# Changing a nanobody's interface with ribosomal protein bL25

The target was large ribosomal subunit protein bL25 from Pseudomonadota.

Target sequence: MLTINATVRKEQGKGASRRLRVANRFPAIVYGGNEEPIAIDLDHNEVINQEHKSEFYADFVNLVIDGKATKVKVKAVQRHEYKPKITHIDFLRA

Starting nanobody, numbered sequentially along the chain: QVQLVESGGGVVQPGRSLRLSCAASGFTSDYAIMGWYRQAPGKQRELVAYILTTEPLERYADSVKGRFTISRDNSKNTMYLQMNSLKPEDTAVYYCARMDLSEDMLKYWGQGTQVTVSS

The two are predicted to dock like this:
């Protein structure tokens, strides 16, 4: 089971998301289970390096959000129209 | 311009029902999470329920499971909260919220509608 580190986002919106892209990070959402959705951000290089592994899509992922582990499934991936970049990921809680 | 407008709040006796509506307009994307939150006097805003706009995924806070039902009418771009078996503890301002699931992840709130459950 792959491990991916994430940070809880405190601000959302176009300005906040632009600042993430400058830092080579992208936004994601965690939903499902009996808990509210959590907006997070991820390091693009970390995720791209893990995405090549078959476990990334086929197995659960250990998502470590500010040091606390959560088991999730990759539910959806959005990509830039013409750049090789991920723009958003949905994670579904196990 | 984007807008979320709640309606359907009121004063009711315990055990009765209310149906809240949240009409959304001006949104260009249909991929989002929509939800109901509530805030009682002196308390923090808390999640009541949420729904994904593109598939049947609904989630509820423990305190309302079995009593409240969230639903959406895609043709009217309107979300509903059917609130049955209301209790005094459900008294709060209920807010509609929408978060676009896109690169910008814009989040929007309505102005709220008051629900008061009292004898």
């Amino acid at each position: 089971m792959l491990t991916i580190n994430a940070t809880v986002r405190k601000e959302q919106g176009k300005g906040a998301s632009r600042r993430l892209r400058v830092a080579n990070r992208f936004p994601a959402i965690v939903y499902g289970g009996n808990e509210e959705p959590i907006a997070i951000d991820l390091d693009h290089n970390e995720v791209i390096n893990q995405e090549h592994k078959s476990e990334f899509y086929a197995d659960f992922v250990n998502l470590v959000i500010d040091g606390k582990a959560t088991k999730v499934k990759v539910k959806a991936v959005q990509r830039h129209e013409y750049k090789p970049k991920i723009t958003h990921i949905d994670f579904l809680r196990a | 311009q984007v807008q979320l407008v709640e309606s359907g709040g009121g004063v009711v006796q315990p055990g009765r029902s209310l149906r809240l509506s949240c009409a959304a307009s001006g949104f260009t994307s249909d991929y989002a999470i929509m939800g109901w939150y509530r805030q009682a006097p002196g308390k923090q805003r808390e999640l009541v329920a949420y729904i994904l706009t593109t598939e049947p995924l609904e989630r509820y806070a423990d305190s309302v499971k079995g009593r409240f039902t969230i639903s959406r009418d895609n043709s009217k771009n309107t979300m509903y909260l059917q609130m049955n078996s209301l209790k005094p503890e459900d008294t709060a301002v209920y807010y509609c919220a929408r978060m676009d699931l896109s690169e910008d992840m814009l989040k929007y709130w309505g102005q709220g509608t008051q629900v008061t459950v009292s004898s």

All structures and effects on binding described here were computed, not measured.

## Design 1: L101->Y

Changing L101->Y in the binder's CDR3 loop was predicted to weaken binding. Leucine had rested against target I29 and H88, with a backbone hydrogen bond to Q78. Tyrosine kept that packing, moved the backbone bond to H88 and added a hydrogen bond to target D90. However, binder Y31, Y50 and E103 each lost some packing, which may have outweighed the gain. The starting nanobody remained the parent sequence.

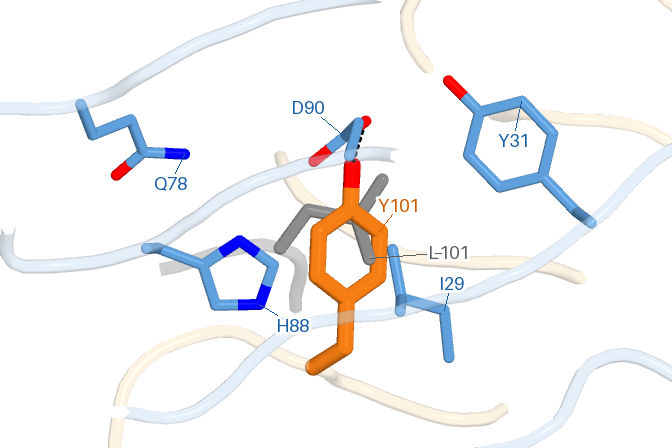
L101->Y, with the old side chain in gray, the new one in orange and target I29, Y31, Q78, H88 and D90 in blue. In every panel, a dashed line is a polar contact in that particular model; the description keeps to bonds found in a majority of the models.

## Design 2: I33->N and D104->N

Together, I33->N in CDR1 and D104->N in CDR3 scored far below the parent sequence. I33 had supplied a nonpolar surface for target Y31 and P37, while D104 had formed a salt bridge with target R21. Asparagine offers neither a hydrophobic side chain nor a charge, so either change could have hurt. The variant could not be placed reliably on the target, leaving its contacts unknown.

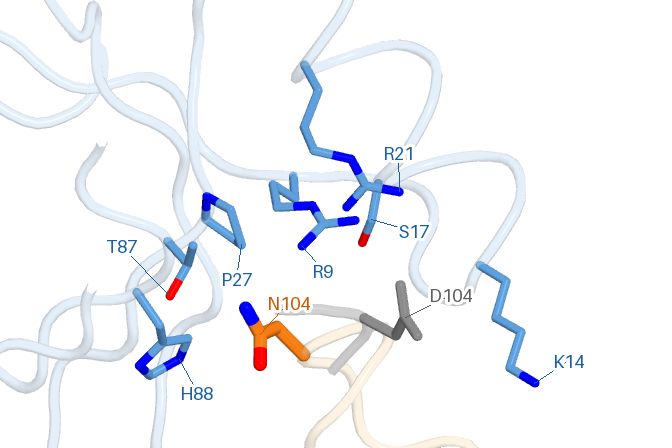
D104->N, with the variant laid onto the earlier design's pose, near target K14, S17 and R21.

## Design 3: L57->V and M105->I

Predicted affinity was much lower with L57->V in CDR2 and M105->I in CDR3. Leucine had reached target Y31, but the shorter valine found no stable partner. Isoleucine retained methionine's contacts with target P27, A28 and H88 but lost I29. Both changes preserved hydrophobic character, suggesting that reach and shape mattered at one or both sites.

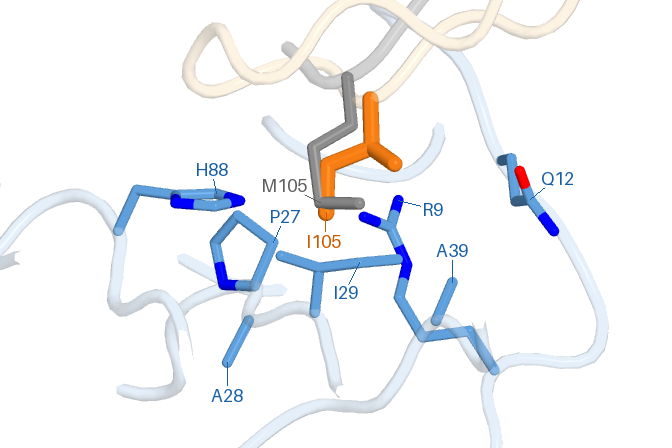
M105->I beside target P27, A28, I29 and H88.

## Design 4: L101->H and D104->L

The CDR3 changes L101->H and D104->L were expected to reduce affinity. Histidine gained a hydrogen bond to target D90 but gave up I29 and Q78. Leucine at 104 still lay against target K14, without aspartate's salt bridge to R21 or the backbone bonds to G13 and S17. Losing that polar network was a plausible cost, although the two changes could not be separated.

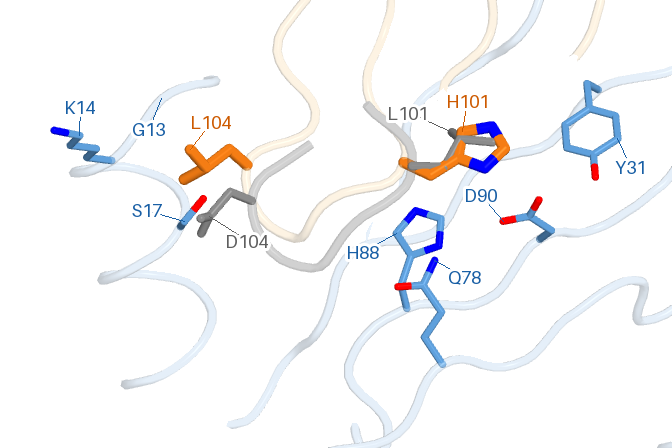
L101->H and D104->L among target G13, K14, S17, Q78, H88 and D90.

## Design 5: E55->D

Shortening a CDR2 side chain with E55->D left predicted affinity about the same. Both acids formed a salt bridge with target K75, whose long, flexible side chain could presumably accommodate either length. The change was not carried forward.

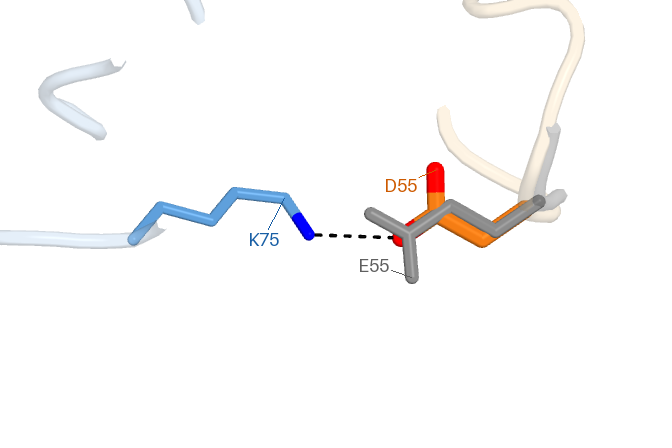
E55->D next to target K75.

## Design 6: M105->D

With M105->D in CDR3, the design scored about level with the parent sequence. Methionine's packing against target P27, A28 and I29 gave way to a salt bridge with R9, a backbone hydrogen bond to Q12 and a hydrogen bond to H88. This site thus offered both nonpolar and charged partners, and the exchange apparently balanced out. The parent sequence kept methionine.

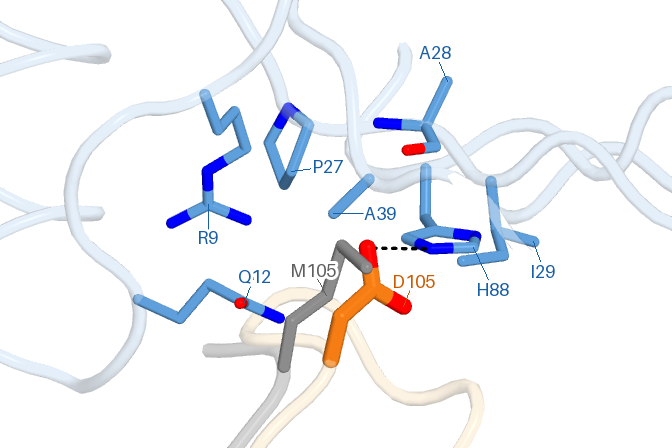
M105->D with target R9, Q12, P27, I29 and H88.

## Design 7: I33->T and L52->I

Combining I33->T in CDR1 with L52->I in CDR2 made the nanobody much less likely to bind, by the model. The smaller, more polar threonine kept target P37 but lost target Y31, which residue 52 still contacted. Farther away, binder L101 lost its bond to Q78 and its packing with H88. Poorer coverage of the target tyrosine may have contributed, but neither change was tested alone.

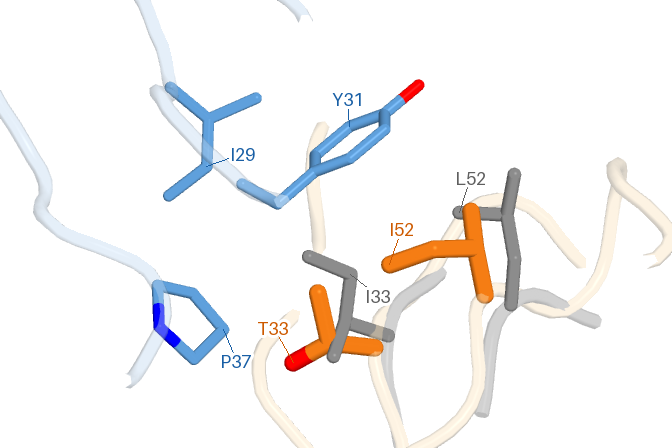
I33->T and L52->I around target I29, Y31 and P37.

## Design 8: Y50->M and D104->Y

The pairing of Y50->M in CDR2 and D104->Y in CDR3 was predicted to weaken binding greatly. Binder Y50 had fitted against target Y31, E36 and P37 while hydrogen bonding to the backbone of G32 and E35. Methionine, with no ring or hydroxyl, retained only P37. Tyrosine at 104 preserved the backbone bond to target G13 but lost the R21 salt bridge, so both loops gave up polar interactions.

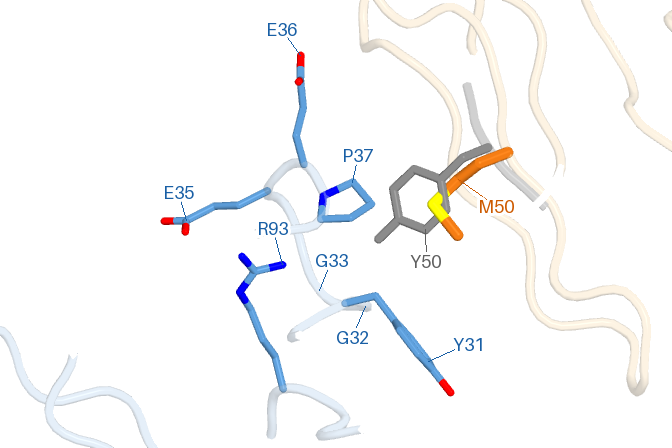
Y50->M alongside target Y31, G32, E35, E36 and P37.

## Design 9: Y31->E and E103->D

A large drop in predicted affinity followed binder changes Y31->E in CDR1 and E103->D in CDR3. The tyrosine had hydrogen bonded to target D90, whereas glutamate made no lasting contact, perhaps because the two acids repelled each other. Aspartate at 103 kept the salt bridge to target R21 but no longer reached T87. Either loss could have mattered.

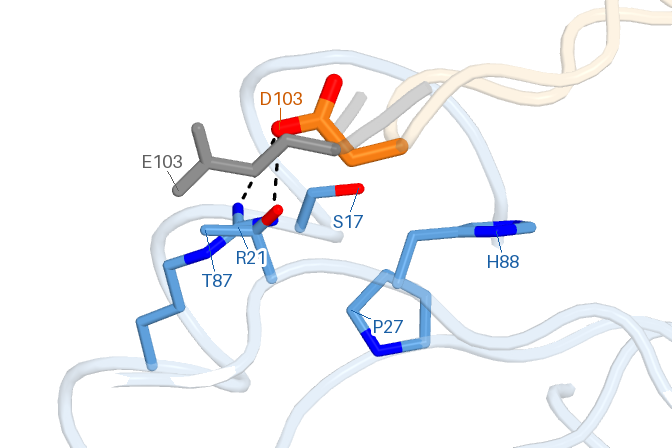
E103->D near target S17, R21 and T87.

## Design 10: Y31->R

On its own, Y31->R in the binder's CDR1 was predicted to strengthen binding. Arginine replaced tyrosine's hydrogen bond to target D90 with a salt bridge and also lay against Q78. Matching the target's negative charge probably explained the gain, which came despite some lost contacts at binder Y50 and R59. This design became the parent sequence.

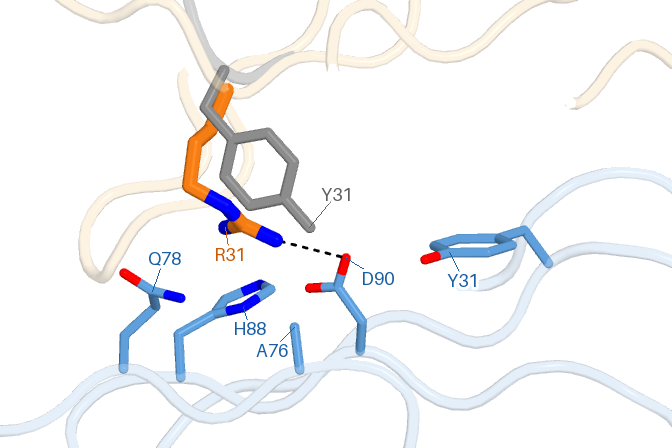
Binder Y31->R with target Q78, H88 and D90.

## Design 11: L101->Y

Repeated with binder R31 in place, L101->Y scored below the new parent sequence. Tyrosine again kept leucine's contacts with target I29 and H88 and added hydrogen bonds to H88 and D90. Elsewhere the effects were mixed, with binder M99 losing I29 and E103 losing its bond to S17. The larger ring may have disturbed its CDR3 neighbours, and leucine was retained.

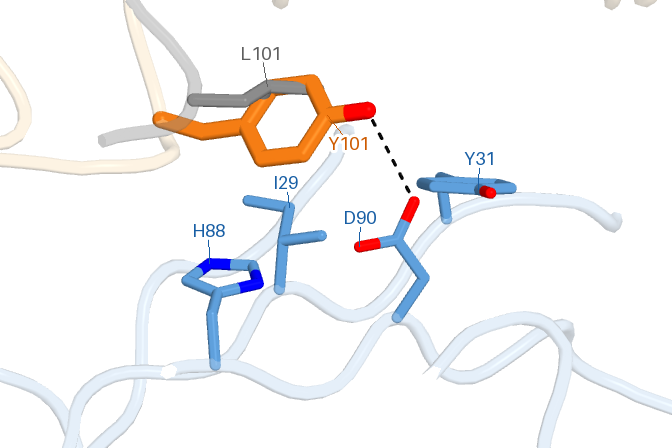
L101->Y, with the old binder laid onto the new pose, beside target I29, Y31, H88 and D90.

## Design 12: M99->F and M105->Y

Introducing M99->F and M105->Y into CDR3 was expected to reduce affinity sharply. Phenylalanine lost methionine's contact with target I29 and settled on nothing else. Tyrosine at 105 reached target Q12, I29 and A39 but left P27, A28 and H88. Rigid rings may have fitted poorly where flexible chains had been, at one position or both.

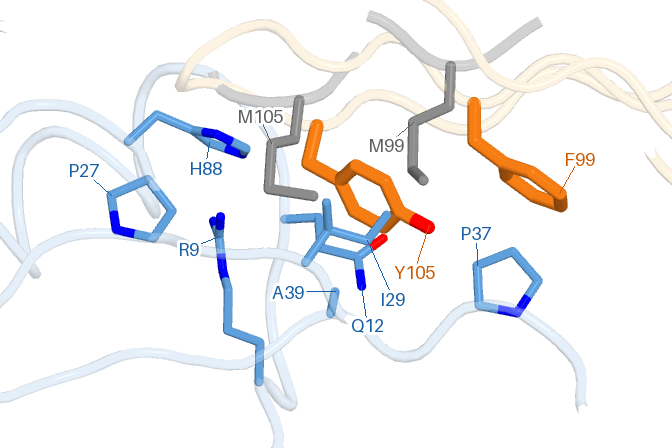
M99->F and M105->Y among target Q12, P27, I29, A39 and H88.

## Design 13: Y50->N and R59->S

The CDR2 changes Y50->N and R59->S lowered predicted affinity. Y50 had covered target Y31 and P37 and bonded to the backbone of G32, while R59 had bonded to the backbone of G33. Their replacements only grazed this target loop. Asparagine and serine can both form hydrogen bonds, but here they were probably too short.

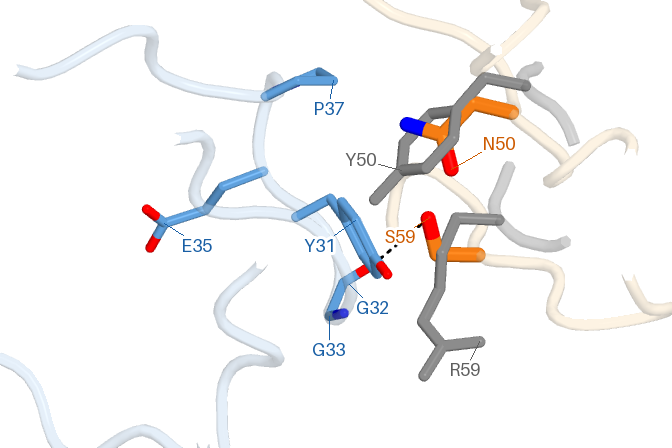
Y50->N and R59->S by target Y31, G32, G33, E35 and P37.

## Design 14: M105->I

Tested alone, M105->I made binding less likely, by the model. Isoleucine held only target H88, surrendering P27, A28 and I29, and neighbouring binder D104 lost its backbone bond to G13. Isoleucine branches close to the backbone and likely could not follow methionine's path along the surface. This suggested that the same change had contributed to the drop in design 3.

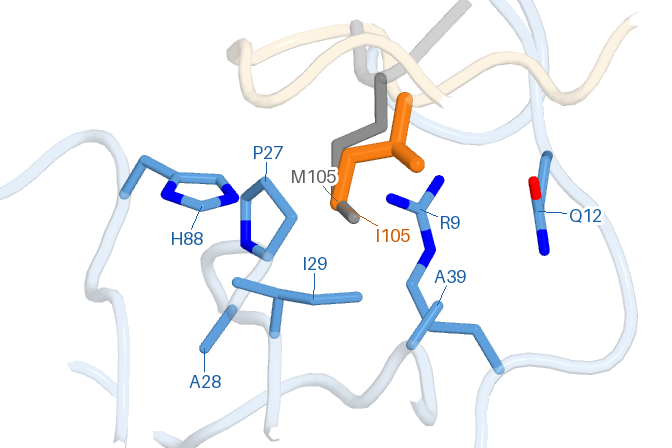
M105->I shown with target P27, A28, I29 and H88.

## Design 15: S102->N and L106->D

Predicted affinity was higher with S102->N and L106->D in CDR3. Residue 102 only brushed target P27 and H88, before and after. At 106, leucine's contact with target G13 was replaced by a salt bridge to K14. That charge pair offered a possible explanation, though neither change was isolated. Both entered the parent sequence.

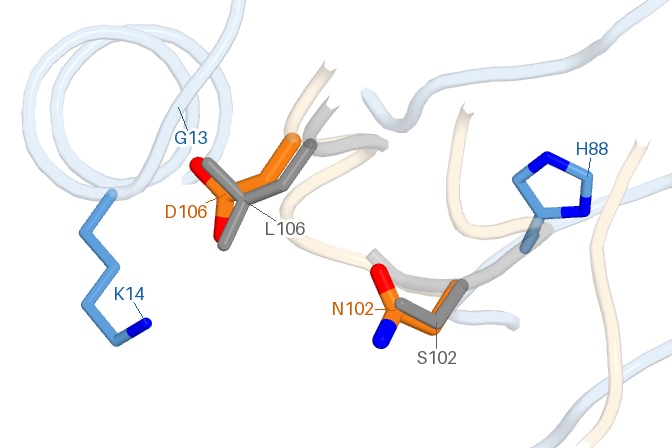
S102->N and L106->D near target G13, K14 and H88.

## Design 16: D106->N

Removing the new charge with D106->N made little difference to predicted affinity. Asparagine lost the salt bridge and made only glancing contact with target G13 and K14. This cast doubt on the bridge as the source of the previous gain, which might instead have come from removing leucine or adding N102. The contacts did not settle the matter, and D106 stayed.

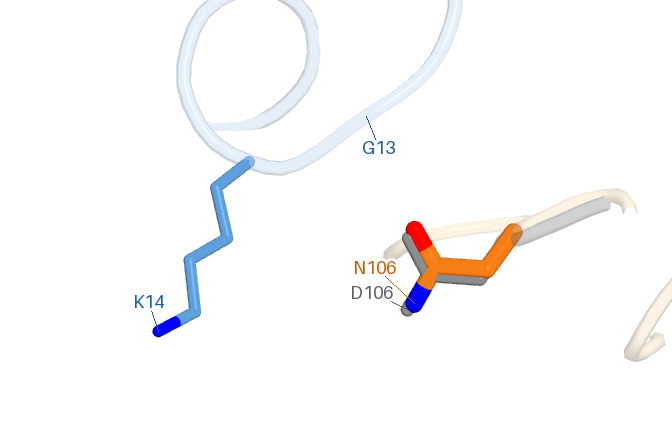
D106->N beside target G13 and K14.

## Design 17: M99->I and M105->E

The CDR3 changes M99->I and M105->E were expected to enhance affinity. Isoleucine at 99 largely withdrew from target I29. Glutamate at 105 gave up P27, A28 and I29 for a salt bridge to target R9, hydrogen bonds to Q12 and H88, and a backbone bond to G13. Binder I33 and Y50 gained contacts too, while D106 lost its salt bridge. Glutamate may have reached these polar partners better than aspartate had in design 6, but the parent sequence differed and M99->I could have contributed. Both changes were carried forward.

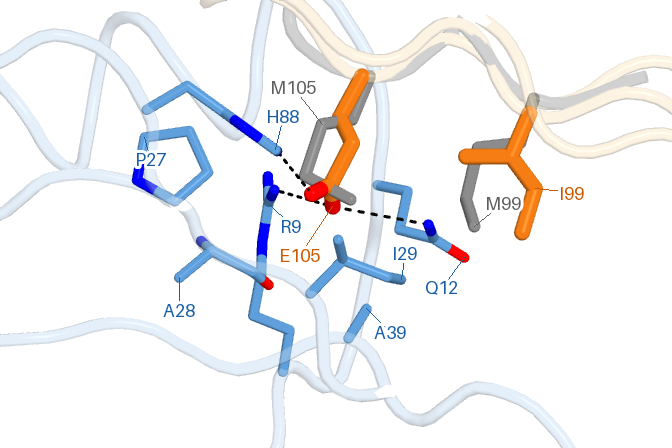
M99->I and M105->E with target R9, Q12, I29 and H88.

## Design 18: Y50->K

With Y50->K in CDR2, the design scored far below the parent sequence. Lysine formed a salt bridge with target E36 but lost tyrosine's packing and its hydrogen bonds to the target backbone. Binder I33 and L57 also came away from target Y31. A charge pair apparently could not replace a ring that supported the surrounding patch, so Y50 was kept.

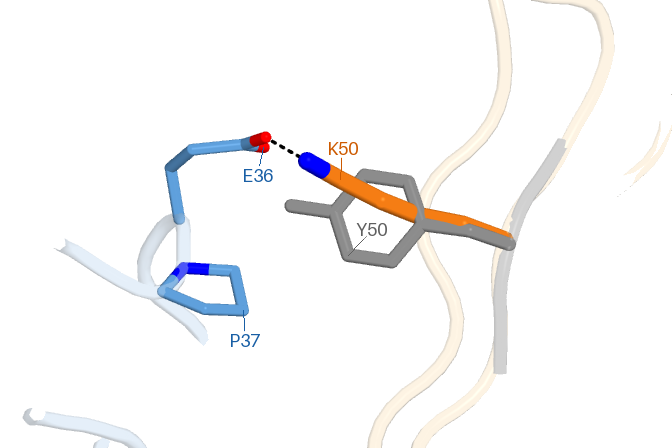
Y50->K, with the old binder laid onto the new pose, next to target E36 and P37.

## The final design

Design 17 was the best overall, with predicted affinity far above that of the starting nanobody and a confidently modelled interface. It carried Y31->R, M99->I, S102->N, M105->E and L106->D.

Final sequence: QVQLVESGGGVVQPGRSLRLSCAASGFTSDRAIMGWYRQAPGKQRELVAYILTTEPLERYADSVKGRFTISRDNSKNTMYLQMNSLKPEDTAVYYCARIDLNEDEDKYWGQGTQVTVSS

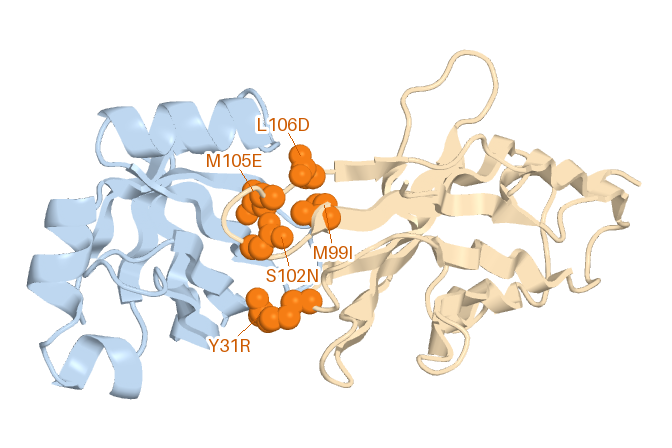
The whole final complex, with the target pale blue, the binder pale orange and side chains that differ from the start as orange spheres.

## What bL25 wanted from a binder

The predictions favored an acidic CDR3 facing the target's basic residues, with binder E103 and D104 at R21, and E105 at R9, Q12 and H88. Position 105 accepted methionine or aspartate about equally, but isoleucine fared worse. Elsewhere, they favored arginine at binder 31 opposite target D90, and accepted either acid at 55 opposite K75. Charge at 106 appeared dispensable, and residues 99 and 102 ended with little direct contact.

Around target Y31 and P37, the predictions favored keeping binder Y50, with its ring and hydroxyl, flanked by hydrophobic I33, L52 and L57 and the long R59. Every design that altered this group or D104 scored lower, though most carried paired changes. Leucine at 101, against target I29 and H88, was preferred to tyrosine. The changes to avoid, by the model, were those that thinned this packing, put aromatic rings into the tested CDR3 positions, or gained a local polar bond at the expense of the surrounding fit.